# Reading the interface between a minibinder and a PIN domain protein

The target is a PIN domain-containing protein from the Microgenomates group.

Target sequence: MQKFLVDTNVWIDFLNKRENAIDLINKLTQTGEVFSSILTIIELRAGWTDEKSRHFLPIFYAQTKIIDISIEIAELAGRFLQVYKTKGISLSTVDTIIGSTAIMENCQLVTGNKKDFPMPEIKLYEIEE

Starting minibinder, 63 residues: SRFRELLSRLEAAQDVLADDKMLAVAVRSLLINAKKGATESRIEAFFDSPIVQKKLAEVEKNQ

Structure prediction before any mutation:
């Protein structure tokens, strides 16, 4: 069974009722299991008032299972940050943890921002145009 | 039981919420996860959310 780790920007589009994101999430749910990093909860909550959070968090939790940051995920993310820094590439800590979660949990990463995930170890889901 | 009641309500919601594509996908996801042992608290939170409550009230008014 396929496993999908969905990035925060896709969830934002879904919850804003963008048709392409709704179609995408529907397809993923029918094809396999949908997961999100626990960091996505932080990112969504940070962008919302208390009122918006009450409206949307239950819908978000309805769509996805949540993956915690394990010690192994944290160590892998730290290694990526260090290795890419020696190459002159400054990765986002949040994106690197999300990418490391996808690797450690054997998920395809679903994101609209593929350029933020240059690590070849990450399996990127191919969103159809 | 409480879980069976929530599951029955969720099954009925497939038709009632069909006009809102986002909510329809959420109902489908909850049904799939319930068959795999999803917690009843997620189903409760879905129905208690203001966006779902508003949509359910809207549908009742139009019937």
């Amino acid at each position: 069974m396929q496993k999908f780790l969905v990035d925060t920007n896709v969830w934002i589009d879904f919850l804003n009722k963008r048709e392409n994101a709704i179609d995408l999430i529907n397809k993923l749910t029918q094809t396999g299991e949908v997961f999100s990093s626990i960091l996505t909860i932080i990112e969504l909550r940070a962008g919302w008032t208390d009122e918006k959070s009450r409206h949307f968090l239950p819908i978000f939790y309805a769509q996805t299972k949540i993956i915690d940051i394990s010690i192994e995920i944290a160590e892998l993310a730290g290694r990526f940050l260090q290795v890419y820094k020696t190459k002159g590439i400054s990765l986002s800590t949040v994106d690197t943890i999300i990418g490391s979660t996808a690797i450690m949990e054997n998920c395809q990463l679903v994101t609209g921002n593929k350029k933020d995930f240059p690590m070849p170890e990450i399996k990127l889901y191919e969103i159809e145009e | 039981s409480r879980f069976r009641e929530l599951l029955s309500r969720l099954e009925a919601a497939q038709d009632v919420l069909a006009d809102d594509k986002m909510l329809a996908v959420a109902v489908r996801s909850l049904l799939i996860n319930a068959k795999k042992g999803a917690t009843e608290s997620r189903i409760e939170a879905f129905f208690d959310s203001p966006i779902v409550q508003k949509k359910l009230a809207e549908v009742e008014k139009n019937q």

The target's site is mostly helical. Its nonpolar side chains include Phe14, Leu15, Ile22, Pro58, Ile59 and Ala62, accompanied by the polar or charged Lys17, Glu19, Asn26, Arg54, His55 and Gln63.

All structures and binding effects here come from computation, not measurement. Mutations are always in the binder, and each variant is compared with the parent sequence, the best design so far.

## 1. p.Ile51Lys

Modeling suggests that, upon p.Ile51Lys, the binder loses affinity. Its Ile51 lies against target His55 and Ile59, whereas the variant cannot be placed reliably. A positive charge may be unwelcome in the neighborhood of target Lys17.

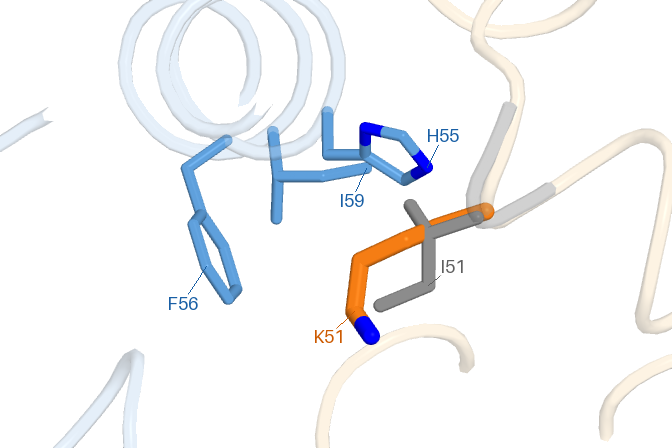
Close-up of p.Ile51Lys with target His55, Phe56 and Ile59, showing the old side chain in gray, the new in orange and target residues in blue. Here and below, any dashes link polar atoms that lie close in one sampled model; the text goes by what most predictions agree on, which may be fewer bonds.

## 2. p.Lys21Pro + p.Ser49Asp

Looking at p.Lys21Pro + p.Ser49Asp, the predicted binding verdict is strongly unfavorable. No dependable complex emerges. Proline cannot reproduce binder Lys21's salt bridge to target Glu19, and aspartate brings charge to a position touching target Pro58. Either could matter.

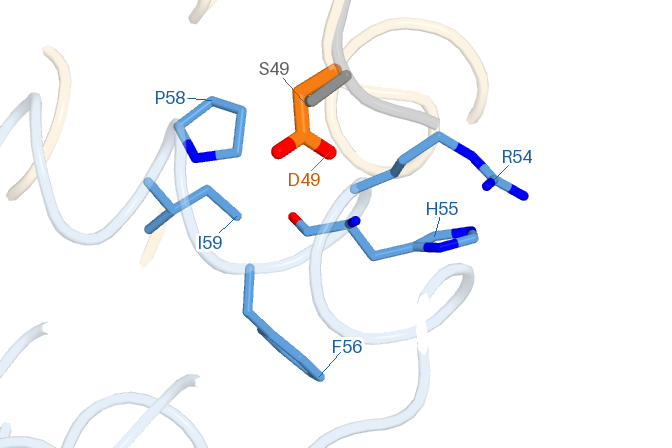
Close-up of p.Ser49Asp with target His55, Pro58 and Ile59.

## 3. p.Lys21Pro + p.Met22Asp + p.Arg42Gln + p.Ser49His

This variant is predicted to behave as a severely compromised binder, and its placement is uncertain. Binder Met22 normally nestles among target Phe14, Leu15, Lys17, Ile22 and Ile59. Burying aspartate there is probably costly, although the accompanying mutations prevent assigning blame.

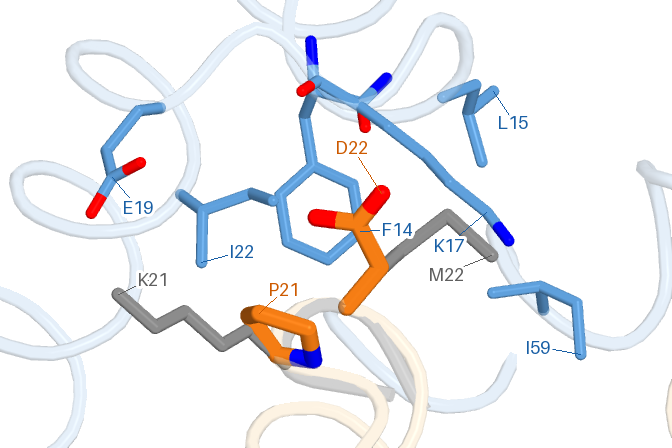
Close-up of p.Met22Asp and p.Lys21Pro, laid onto the parent's pose, with target Phe14, Leu15, Glu19, Ile22 and Ile59.

## 4. p.Leu23Tyr + p.Lys36Met + p.Phe46Ala + p.Ile51Phe

For this variant, the modeled interface binds worse, with no settled arrangement. Binder Leu23, Phe46 and Ile51 all meet target Ile59, while binder Lys36 is peripheral. Reshaping the side chains around that isoleucine together may spoil their fit.

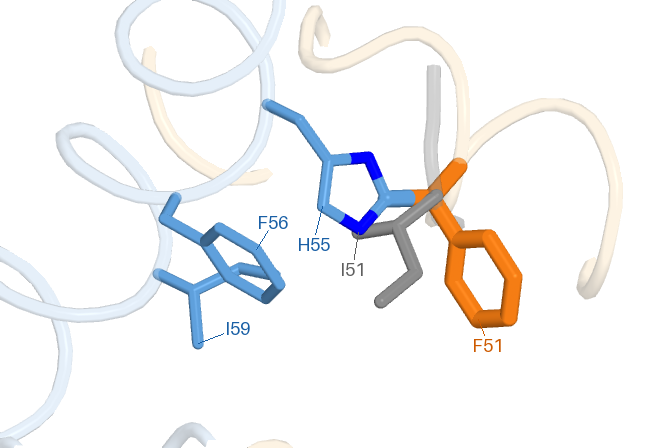
Close-up of p.Ile51Phe with target His55, Phe56 and Ile59.

## 5. p.Val25Leu + p.Ala26Asp

Incorporating p.Val25Leu + p.Ala26Asp is expected to reduce affinity sharply. In the parent, Val25 touches target Phe14 and Asn26, and Ala26's backbone hydrogen-bonds to target Gln63. The variant finds no convincing fit, perhaps because of added bulk or buried charge.

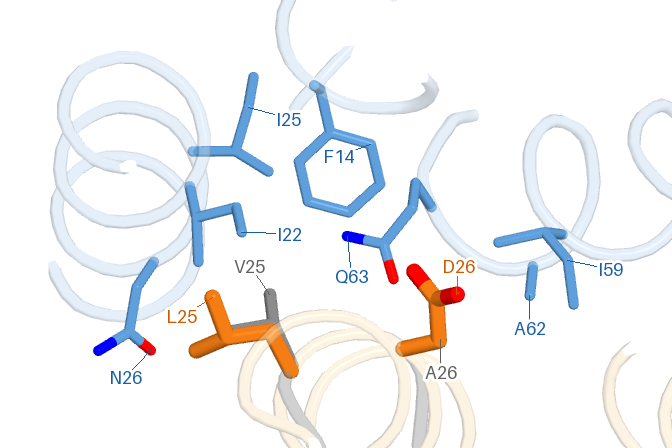
Close-up of p.Val25Leu and p.Ala26Asp, laid onto the parent's pose, with target Phe14, Asn26 and Gln63.

## 6. p.Met22Lys + p.Ile32Leu + p.Lys36Ala + p.Ile51Leu

Under this variant, interaction with the target is predicted to be heavily disfavored, and its geometry is unresolved. Binder positions 32 and 36 only graze the target, and the change at 51 is conservative. Charge in binder Met22's nonpolar niche is the likeliest cause, though it is not tested alone.

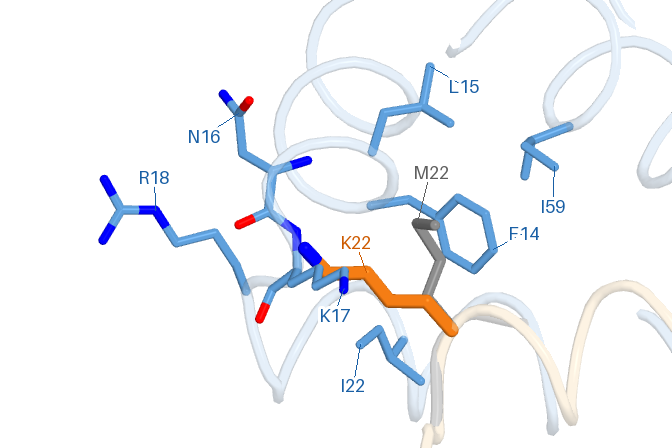
Close-up of p.Met22Lys, laid onto the parent's pose, with target Phe14, Leu15, Lys17, Ile22 and Ile59.

## 7. p.Phe46Gln

Modeling suggests that p.Phe46Gln costs the binder a great deal of affinity. Replacing the ring that rests on target Ile59 with a polar amide leaves no trustworthy pose. That contact alone may not explain the loss, since phenylalanine could also brace the binder's own helices.

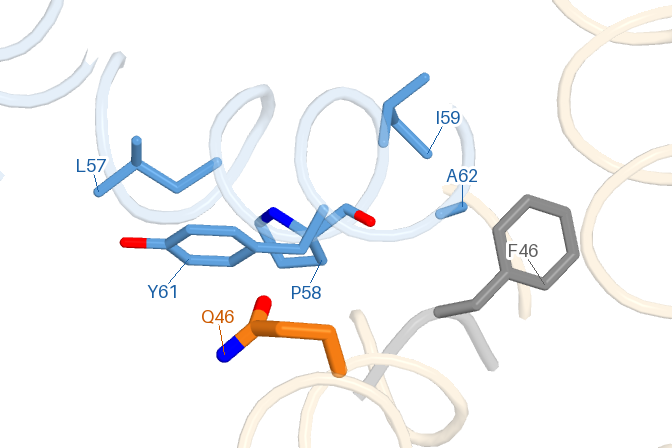
Close-up of p.Phe46Gln, laid onto the parent's pose, with target Pro58, Ile59 and Ala62.

## 8. p.Asp20Glu + p.Lys21Val + p.Ala26Gly + p.Arg28Gln

The computed verdict on this combination is very unfavorable. Binder Asp20 and Lys21 normally form salt bridges with target Lys17 and Glu19, and binder Arg28 hydrogen-bonds to target Asn26. Altering these while adding helix-weakening glycine may explain why no reliable complex forms.

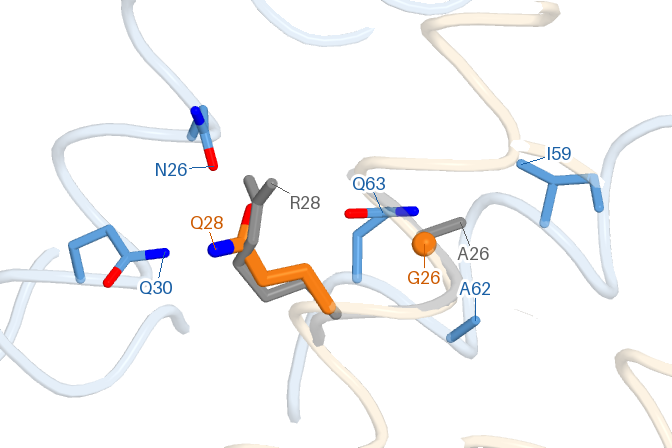
Close-up of p.Arg28Gln and p.Ala26Gly with target Asn26, Gln30 and Gln63.

## 9. p.Val25Trp + p.Ile32Gln

Variant p.Val25Trp + p.Ile32Gln is modeled as a much poorer binder, without a clear docking position. Binder Ile32 merely brushes target Thr29, so suspicion falls on tryptophan, which may overfill the space beside target Phe14 and Asn26.

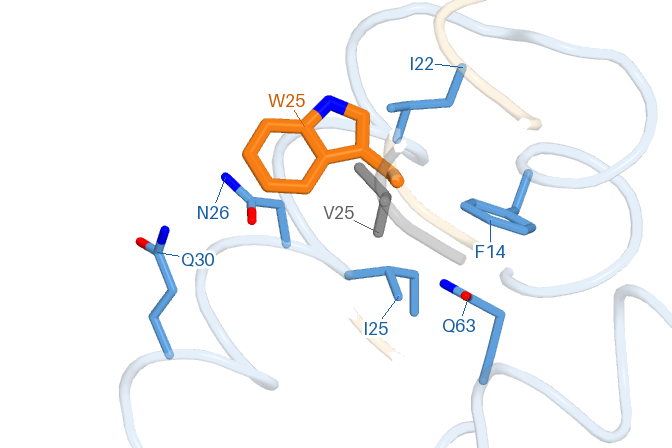
Close-up of p.Val25Trp with target Phe14, Ile25 and Asn26.

## 10. p.Ala26Val + p.Ser29Tyr

For p.Ala26Val + p.Ser29Tyr, the predicted interface binds about as well as before. Binder Val26 keeps the backbone bond to target Gln63 and reaches target Phe14. Binder Tyr29 gives up serine's hydrogen bond to Gln63 but spreads across target Thr29, Ala62 and Gln63. Losses elsewhere, including binder Met22's contact with target Leu15, may cancel these gains, so the parent stands.

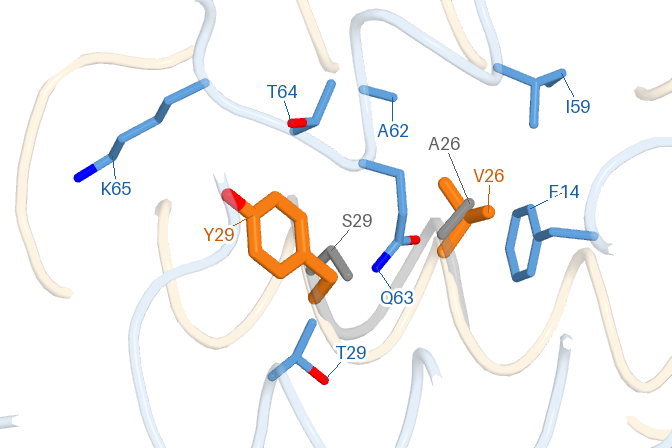
Close-up of p.Ser29Tyr and p.Ala26Val with target Phe14, Thr29, Ala62 and Gln63.

## 11. p.Ser29Ala + p.Arg42Lys + p.Pro50Lys + p.Ile51Glu

Incorporating these mutations is expected to boost affinity. Binder Glu51 forms a salt bridge with target Lys17 while lying against target His55, Phe56 and Ile59. Binder Lys50 supplies the backbone NH that proline lacks, which probably enables its new backbone bond with target Arg54.

Binder Lys42 retains hydrogen bonds to the backbone of target Tyr61 and Thr64 and adds packing against Tyr61. Binder Ala29 touches target Gln63 without serine's hydrogen bond. Credit cannot be divided, and all the mutations enter the parent sequence.

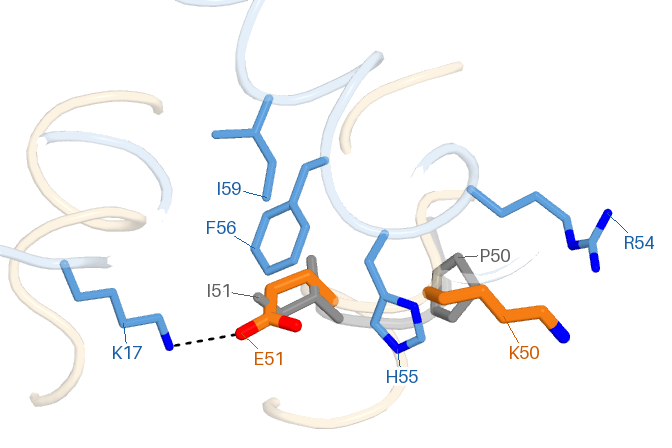
Close-up of p.Ile51Glu and p.Pro50Lys with target Lys17, Arg54, His55, Phe56 and Ile59.

## 12. p.Ala29Leu

Under p.Ala29Leu, the modeled interaction is strongly disfavored. Binder Ala29 sits against target Gln63, whereas leucine yields no credible pose. Size alone is an inadequate explanation, because tyrosine is tolerated here in variant 10. Side-chain shape or the different neighboring residues may matter.

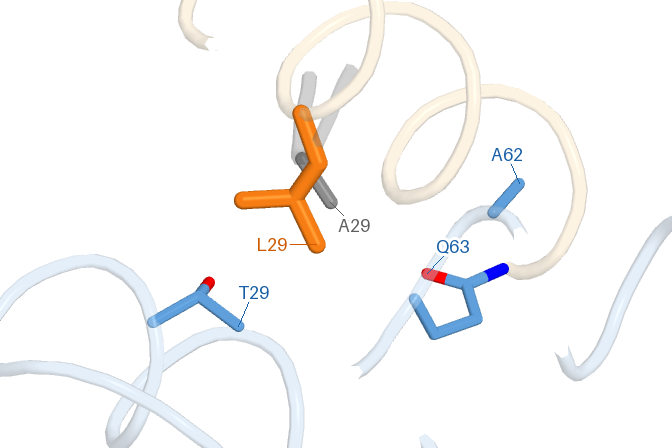
Close-up of p.Ala29Leu with target Thr29, Ala62 and Gln63.

## 13. p.Val25Ser

Modeling suggests that, upon p.Val25Ser, the binder roughly retains its affinity. Binder Ser25 still touches target Phe14 and now hydrogen-bonds to target Asn26 and Gln63, while binder Met22 loses contact with target Ile22. Polar gains apparently balance lost packing, and the parent keeps valine.

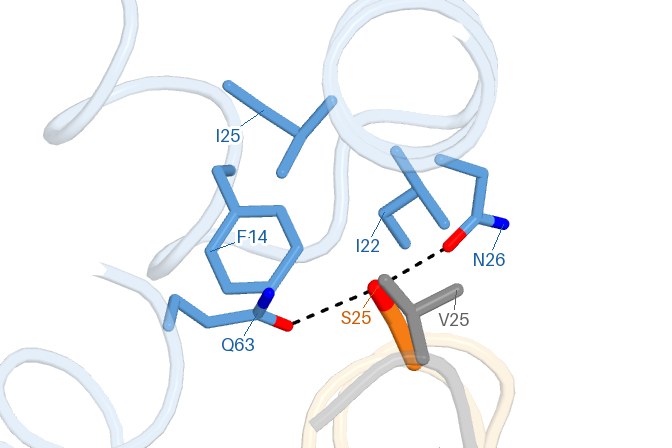
Close-up of p.Val25Ser with target Phe14, Ile22, Asn26 and Gln63.

## 14. p.Arg28Tyr + p.Glu51Tyr

Looking at p.Arg28Tyr + p.Glu51Tyr, the predicted verdict is favorable. Binder Tyr28 trades a hydrogen bond to target Asn26 for packing that extends from target Gln30 to Thr29. Binder Tyr51 replaces the salt bridge to target Lys17 with a hydrogen bond and stays against target His55, Phe56 and Ile59. A ring tipped with a hydroxyl plausibly suits this mixed surface.

Binder Ser49 also gains a bond to target His55's backbone, although binder Phe46 leaves target Ile59. Neither tyrosine is tested alone, and both are carried forward.

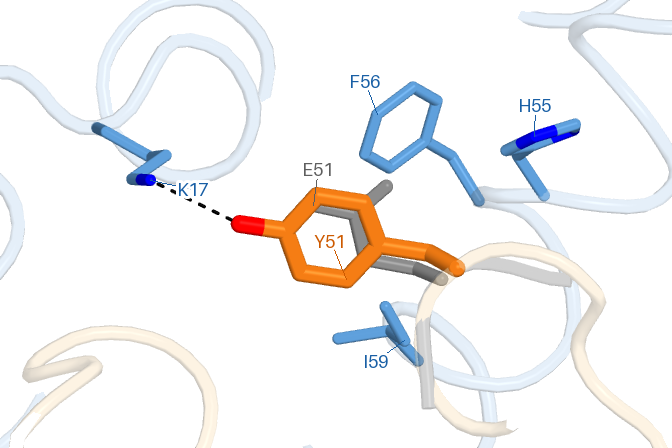
Close-up of p.Glu51Tyr with target Lys17, His55, Phe56 and Ile59.

## 15. p.Ser49Met + p.Lys50Glu

Variant p.Ser49Met + p.Lys50Glu is predicted to be a badly compromised binder. Binder Met49 touches target His55, Pro58 and Ile59 but lacks serine's hydrogen bond. Binder Glu50 lets go of target Arg54 and His55, and binder Tyr51 loses target Phe56 and Ile59. This stretch seems to be displaced, even though glutamate beside arginine looks attractive on paper.

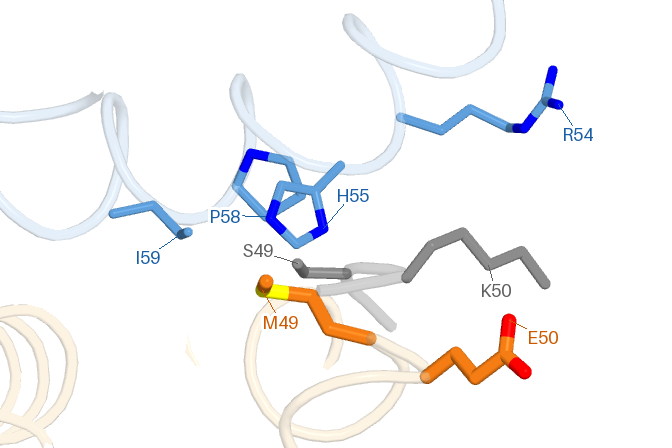
Close-up of p.Ser49Met and p.Lys50Glu with target Arg54, His55, Pro58 and Ile59.

## 16. p.Asn33Gln

For p.Asn33Gln, the modeled interface binds better. Binder Asn33 makes no lasting contact, but glutamine hydrogen-bonds to the backbone of target Ala62, presumably because it reaches one methylene farther. Binder Val25 also gains contact with target Ile25. This variant becomes the parent sequence.

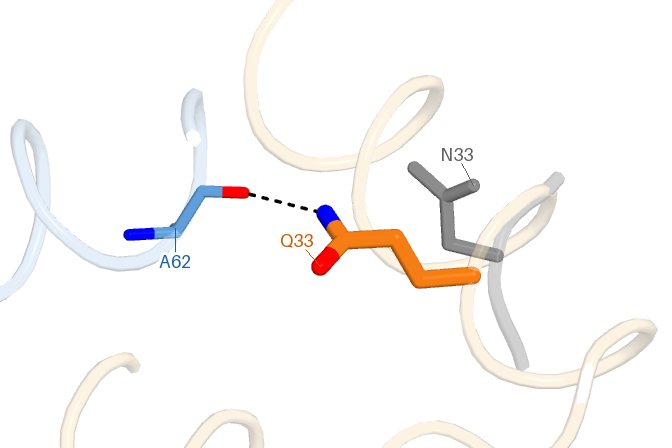
Close-up of p.Asn33Gln with target Ala62.

## 17. p.Lys21Pro + p.Val25Ser + p.Lys50Pro + p.Tyr51Glu

Incorporating this set is expected to reduce affinity greatly. Binder Pro21 loses the salt bridge to target Glu19, and binder Pro50 loses the backbone bond with target Arg54. Binder Ser25 and Glu51 recover their earlier polar contacts, but evidently cannot compensate. Both are tolerated in other variants, which makes the prolines the stronger suspects.

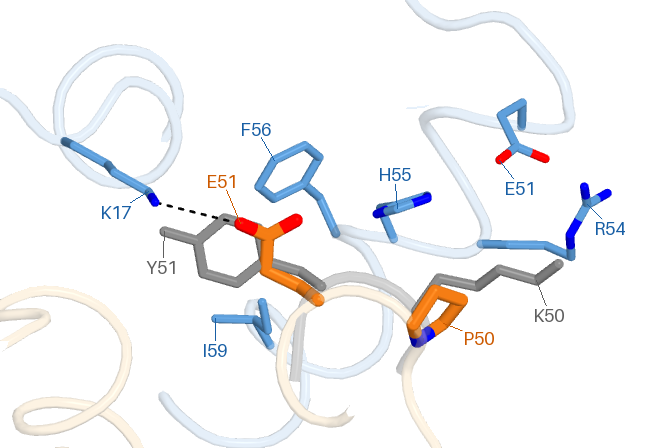
Close-up of p.Tyr51Glu and p.Lys50Pro with target Lys17, Arg54, His55, Phe56 and Ile59.

## 18. p.Val25Gly + p.Ala29Lys + p.Tyr51Phe + p.Lys55Arg

Under this variant, binding is computed to be strongly disfavored, with no well-defined complex. In the binder, Gly25 removes the side chain facing target Phe14, Lys29 adds length and charge beside target Gln63, and Phe51 lacks the hydroxyl that bonds to target Lys17. Binder Arg55 preserves a positive charge near that lysine. Their contributions cannot be separated.

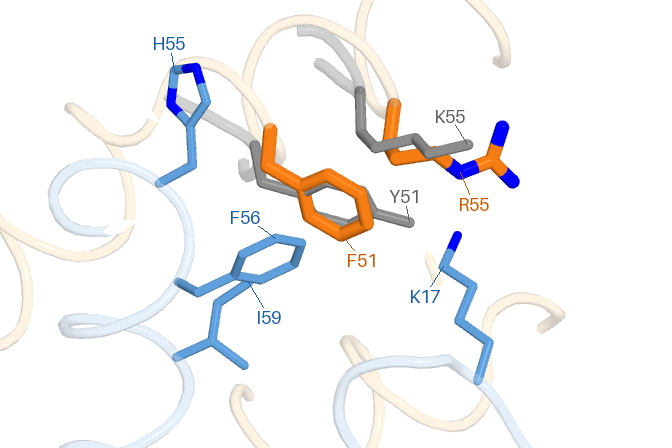
Close-up of p.Tyr51Phe and p.Lys55Arg with target Lys17, His55, Phe56 and Ile59.

## What this target asks of a binder

The best design is variant 16, which has a confidently modeled interface and is predicted to bind far better than the starting design. It carries p.Arg28Tyr + p.Ser29Ala + p.Asn33Gln + p.Arg42Lys + p.Pro50Lys + p.Ile51Tyr.

Final sequence: SRFRELLSRLEAAQDVLADDKMLAVAVYALLIQAKKGATESKIEAFFDSKYVQKKLAEVEKNQ

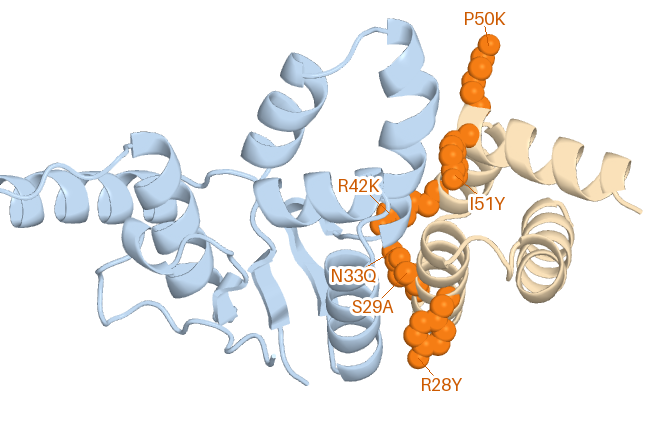
The final complex, with the target in pale blue, the binder in pale orange and side chains that differ from the start as orange spheres.

The predictions favor a nonpolar center, with binder Met22, Leu23 and Val25 covering the patch around target Phe14, Ile22 and Ile59. Binder position 25 also accepts serine, and Phe46 is worth keeping, possibly for the fold. At the rim, they favor binder Asp20 and Lys21 opposite target Lys17 and Glu19, Tyr28 against target Thr29 and Gln30, and Ala29 against target Gln63.

They also favor hydrogen bonds to the target's backbone, made by binder Gln33, Lys42, Ser49 and the main chain of Lys50. Binder position 51 appears to suit a side chain that both packs and bonds to target Lys17, as tyrosine does.

On the binder, the clearest changes to avoid are leucine at 29, glutamine at 46 and lysine at 51, each tested alone. Evidence from combined mutations also argues, less firmly, against charge at 22, large side chains at 25, replacing Ser49, and proline at 21 or 50.